Student: The target is a SnoaL-like domain-containing protein from Actinomycetes: MSNKDVVAGFFAAGEADDVAAAIAHFAEDGVWIAAEGPEPGTTYRKPAMSELLTKLITVRKEYEAKGVKIAYGDLVEAGDKVYLEIVISLDGKVLDRSVDVFTVVDGRIAVKDVYRKA

The starting nanobody is: QVQLVESGGGLVQPGGSLRLSCAASGFTFSDYHTGWFRQDPGKEREFVAALRNKSHHTAYADSVKGRFTISRDNAKNTLYLQMNNPKPEDTAVYYCARSDVGMVYYFVEAYGYWGQGTQVTVSS

Tutor: Every structure and binding outcome here is a prediction, with no measurement behind it.

Student: Numbering each chain sequentially, what happens to binding if we give the nanobody Y32W, F107L and E109K?

Tutor: It is predicted to get much weaker. In CDR3, the smaller L107 keeps target Y63 and K66 but loses V68 and L95. Reversing the charge at 109 removes a salt bridge to target K66, though it also ends a likely repulsion from E62. In CDR1, W32 covers target E36 and G37 as tyrosine does. The start remains the running best.

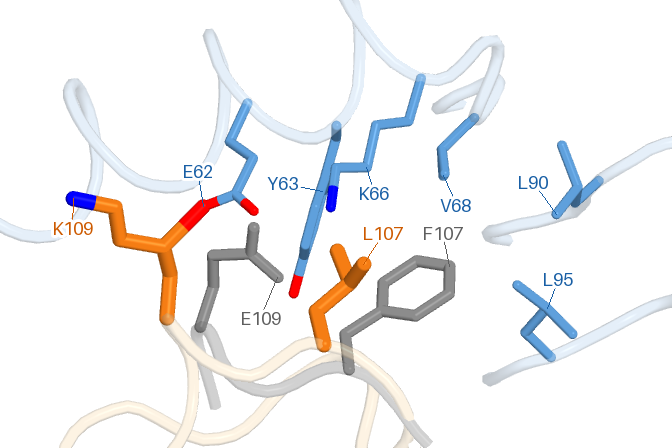
F107L and E109K near target E62, Y63, K66 and V68, with old side chains gray, new ones orange and target residues blue. Dashes in these pictures mark polar contacts in a single prediction; only those that persist from model to model count as bonds in the text.

Student: What do R52K, D100G, F107L and E109L do to affinity?

Tutor: They sharply reduce predicted affinity. Binder positions 100 and 109 lose their salt bridges to target K55 and K66, and L107 reaches only target Y63. In CDR2, K52 hydrogen-bonds to the target backbone at K117 but no longer at A118. L109's new contact with target V59 seems poor compensation.

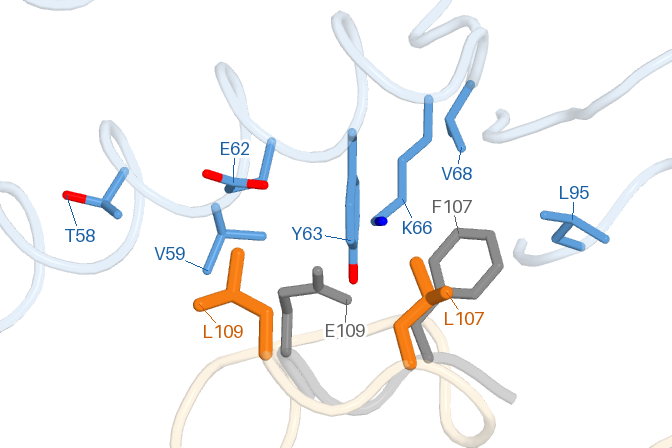
E109L and F107L beside target V59, E62, Y63 and K66.

Student: Is Y106W with F107L a neutral change?

Tutor: No, it is modelled as detrimental. W106 rests against target L95, which tyrosine only grazes, but L107 gives up target K66, V68 and L95. Leucine probably cannot span this largely greasy patch as a flat phenyl ring does.

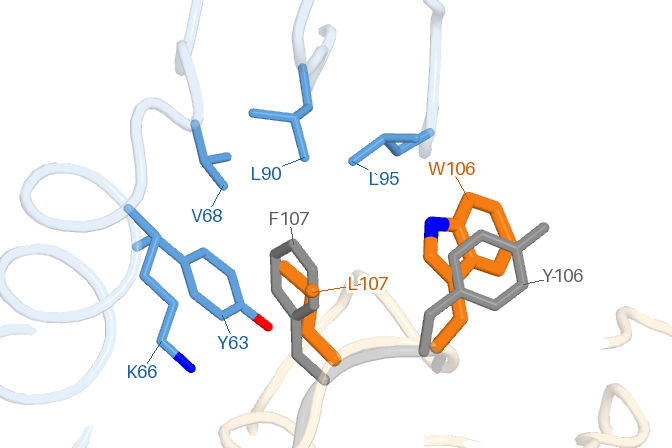
F107L and Y106W near target Y63, V68 and L95.

Student: Would you expect D31S, V101I, M103Y and F107G to help engage the target?

Tutor: No, the prediction is that they hinder engagement, and the pose shifts. S31 keeps the backbone hydrogen bond to target G37, and I101 keeps target L52, K55 and L56. But Y103 loses methionine's packing against target I88 and R116, while G107 has no side chain to cover target Y63 and its neighbours.

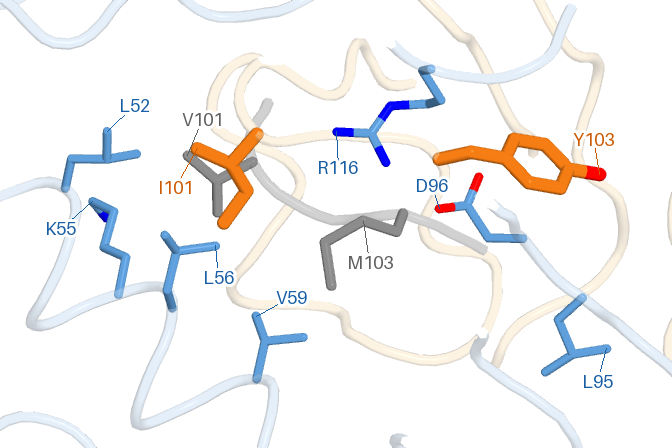
V101I and M103Y among target L52, K55, L56 and R116.

Student: Would a mutant with D31E, Y32I, V101L and F107Y bind any differently from the running best?

Tutor: Yes, far more weakly by prediction. The original residues touch the target's E36–G37 loop and its helical face around L56 and Y63. The mutant has no reliable placement, so contacts cannot tell us which swap is responsible.

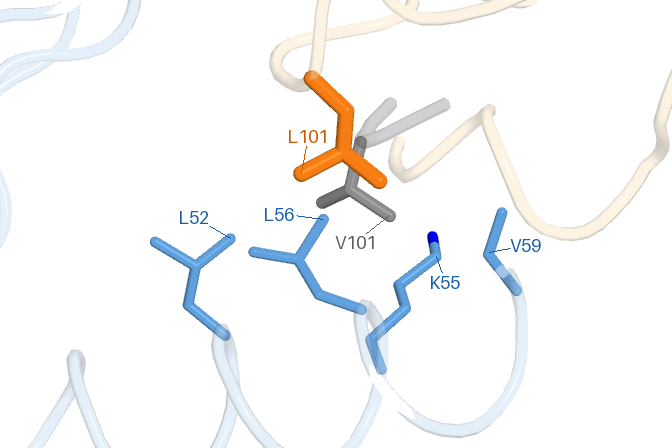
V101L with target L52, K55, L56 and V59.

Student: What happens if we go with F29I and Y32W?

Tutor: Predicted binding improves, making this the running best. Binder position 29 has no lasting target contact either way, and W32 still lies on target E36 and G37. Its broader ring may cover that loop better, but the contacts don't explain the gain: binder S99 even loses its hydrogen bond to target E36.

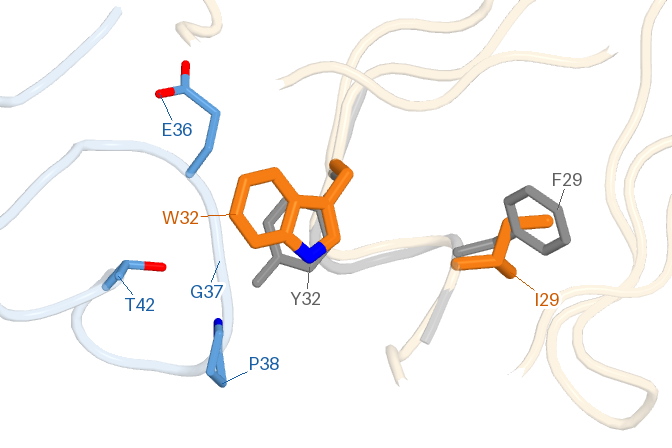
Y32W and F29I, with target E36, G37 and P38.

Student: What do R52P, G102R and F107Y do to affinity?

Tutor: They cut computed affinity heavily, leaving no dependable pose. Proline cannot supply binder R52's hydrogen bond to the backbone of target K117. Binder G102 bonds through its backbone to target R116, where another arginine could crowd and repel, and tyrosine brings a polar hydroxyl to the patch around target Y63. These explanations are only inferences.

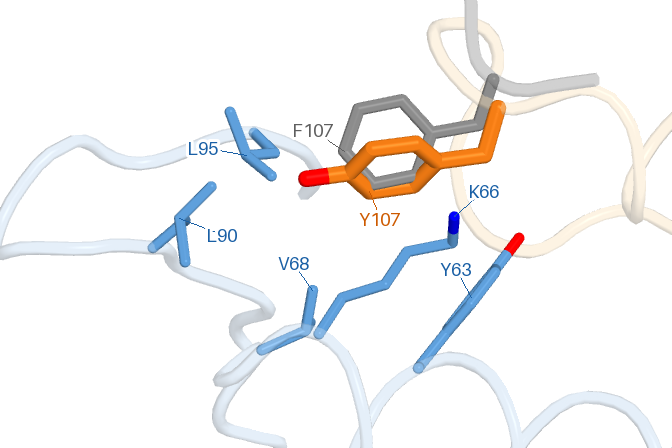
F107Y with target Y63, K66, V68 and L95.

Student: Is the combination of D31G, N53A and F107G neutral?

Tutor: No, it is predicted to be detrimental. G31 keeps its backbone bond to target G37 but stops packing on G37 and P38. Position 53, in CDR2, only brushes the target either way. G107 trades the ring's packing for a backbone hydrogen bond to target Y63, probably a poor exchange.

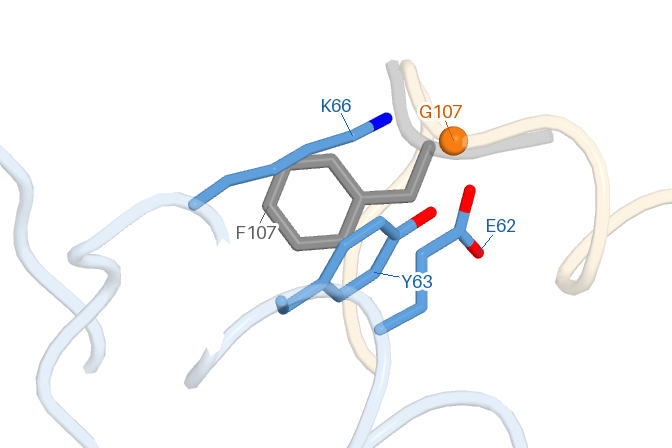
F107G near target E62, Y63 and K66, with the old binder laid onto the new pose.

Student: Would you expect K54E, G102N and F107Y to help?

Tutor: No, they should greatly hinder engagement, and the model finds no convincing pose. Binder K54 sits loosely by target G37 and E39, so glutamate might be repelled there. The other swaps again alter the glycine by target R116 and the ring on target Y63, so the cause stays uncertain.

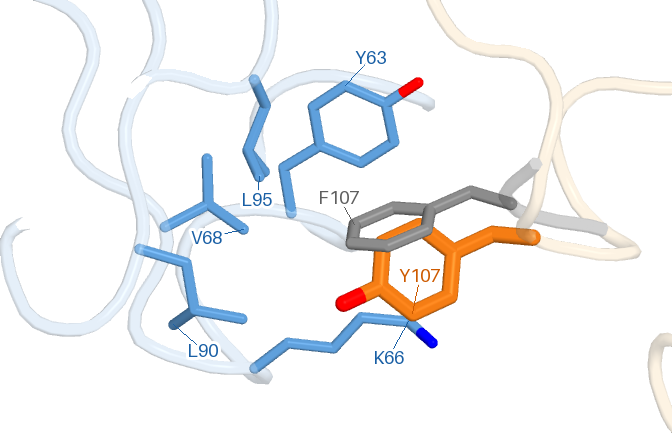
F107Y near target Y63, K66 and L95, with the mutant laid onto the earlier design's pose.

Student: Would K54R, M103G and Y106I make it bind any differently?

Tutor: Yes, more strongly in the prediction, so this becomes the running best. R54 hydrogen-bonds to the target backbone at A35 and G37, a job suited to arginine's forked tip. I106 stays on target L95. G103 gives up packing on target V59 and Y63, but may let the loop settle differently, and binder R52 gains a bond to target L95's backbone. The credit cannot be divided.

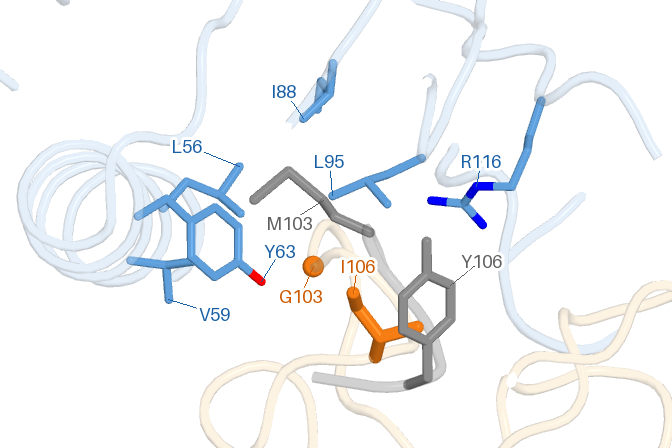
M103G and Y106I among target V59, Y63, L95 and R116.

Student: What happens with D100E, G102S and F107Y?

Tutor: Modelled binding gets much weaker, and the contacts explain little. E100 keeps the salt bridge to target K55, S102 hydrogen-bonds to target E36 as glycine's backbone does, and Y107 keeps its partners except target L90. Binder R52 and N53 do lose contacts with target R116. Perhaps the loop needs glycine's flexibility, or the hydroxyl is costly to bury.

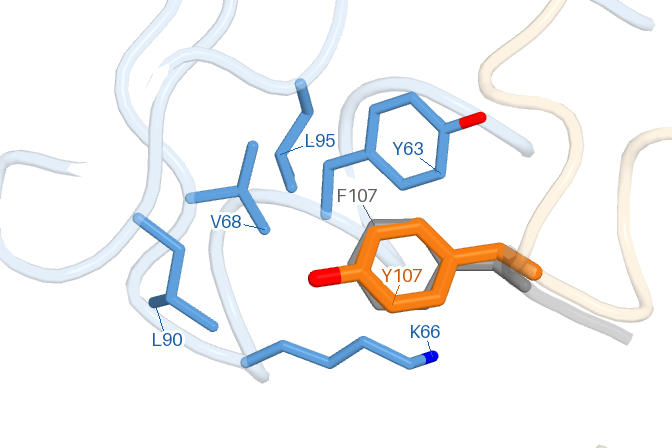
F107Y beside target Y63, K66, V68 and L90.

Student: What do D31S, G102N, Y105T and F107Y do to affinity?

Tutor: They lower predicted affinity substantially. S31 preserves the contacts with target G37, while T105 loses only a faint touch on target L95. N102 bonds to target R116 instead of E36, and Y107 again misses target L90. The swaps at 102 and 107 are recurring suspects, though neither is isolated.

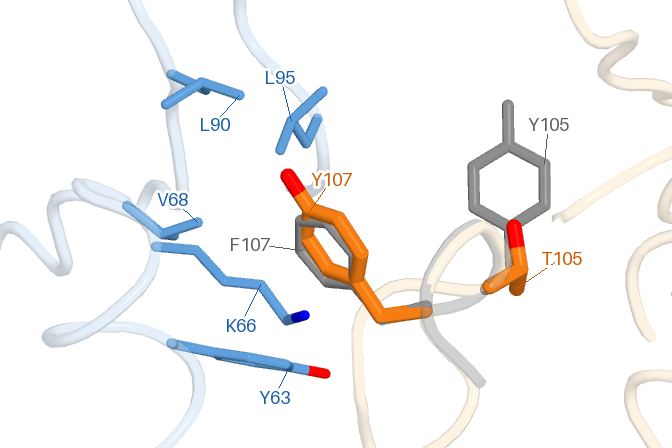
F107Y and Y105T near target Y63, L90 and L95.

Student: Are S30R, H33T, N53S and G112D neutral together?

Tutor: No, they are computed to be beneficial, giving a new running best. T33 and S53 leave target R116 and hydrogen-bond to target E36, whose carboxylate suits small hydroxyl donors. In CDR3, D112 forms a salt bridge to target K55 as binder D100 loses its own. R30 makes no lasting contact. The bonding around target E36 plausibly contributes.

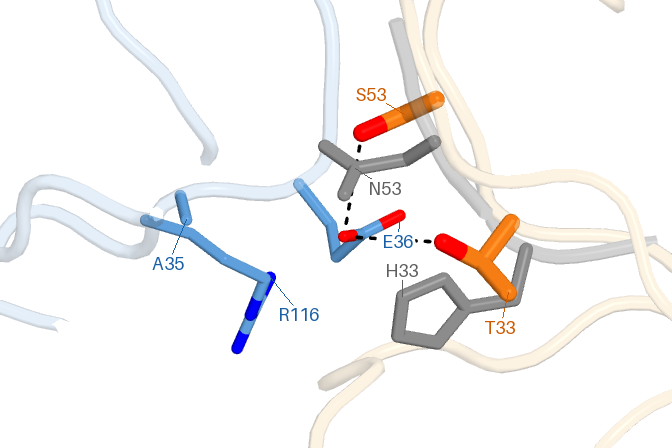
N53S and H33T with target A35, E36 and R116.

Student: Would you expect W32H, H57D and Y105F to help?

Tutor: No, they should hinder engagement, according to the model. The smaller H32 keeps target E36 and G37 but loses P38, and in CDR2, D57 largely lets go of target A118. Position 105 only skims target L95 with either ring. Reduced packing is a likely cause.

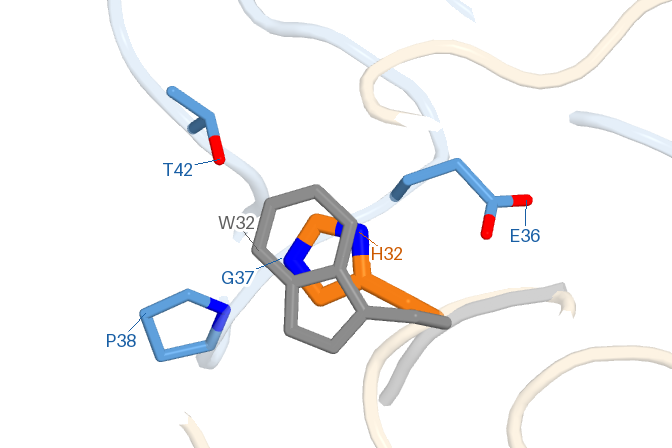
W32H beside target E36, G37 and P38.

Student: Would D31E, T33D, Y105P and I106L leave it binding any differently?

Tutor: Yes, more weakly, as predicted. D33 replaces threonine's hydrogen bonds with a negative charge beside target E36, and binder S53 loses its bond there too. E31 and L106 keep their contacts, while P105 only brushes target Y63. Charge repulsion is the likeliest explanation.

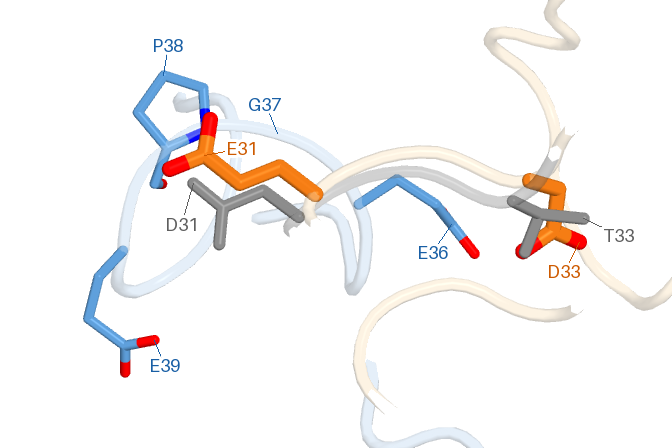
D31E and T33D near target E36, G37, P38 and E39.

Student: Which design is best overall?

Tutor: The one carrying F29I, S30R, Y32W, H33T, N53S, K54R, M103G, Y106I and G112D. It has a confidently modelled interface and is predicted to bind far better than the start: QVQLVESGGGLVQPGGSLRLSCAASGFTIRDWTTGWFRQDPGKEREFVAALRSRSHHTAYADSVKGRFTISRDNAKNTLYLQMNNPKPEDTAVYYCARSDVGGVYIFVEAYDYWGQGTQVTVSS

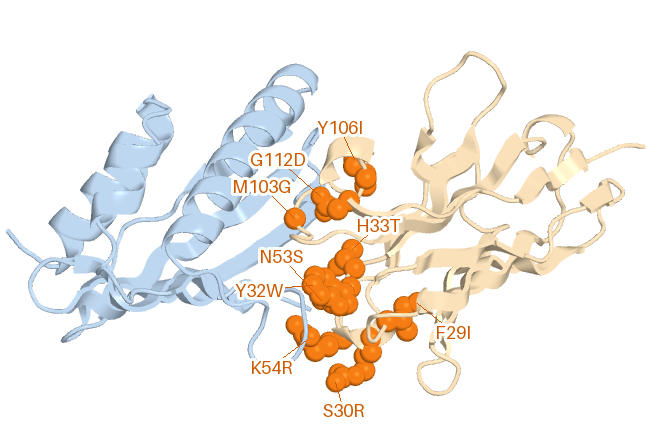
The whole final complex, with the target pale blue, the binder pale orange and side chains that differ from the start as orange spheres.

Student: What does this target want from a binder?

Tutor: Along the target's A35–P38 loop, the predictions favor a broad ring at binder 32, small hydroxyls at 33 and 53 for target E36, and arginine at 54 for the backbone. Binder R52 pairs with target D96, and acids at binder 109 and 112 meet target K66 and K55.

They also favor hydrophobic side chains in CDR3: V101 on target L56, V104 on target Y63 and I88, I106 on target L95, and F107 across target Y63, K66 and V68.

They disfavor an acid at binder 33, a smaller ring at 32, and replacing G102 or F107. Every mutant altering F107 fares worse, even with tyrosine, but swaps always come in groups, so each single-position preference remains an inference.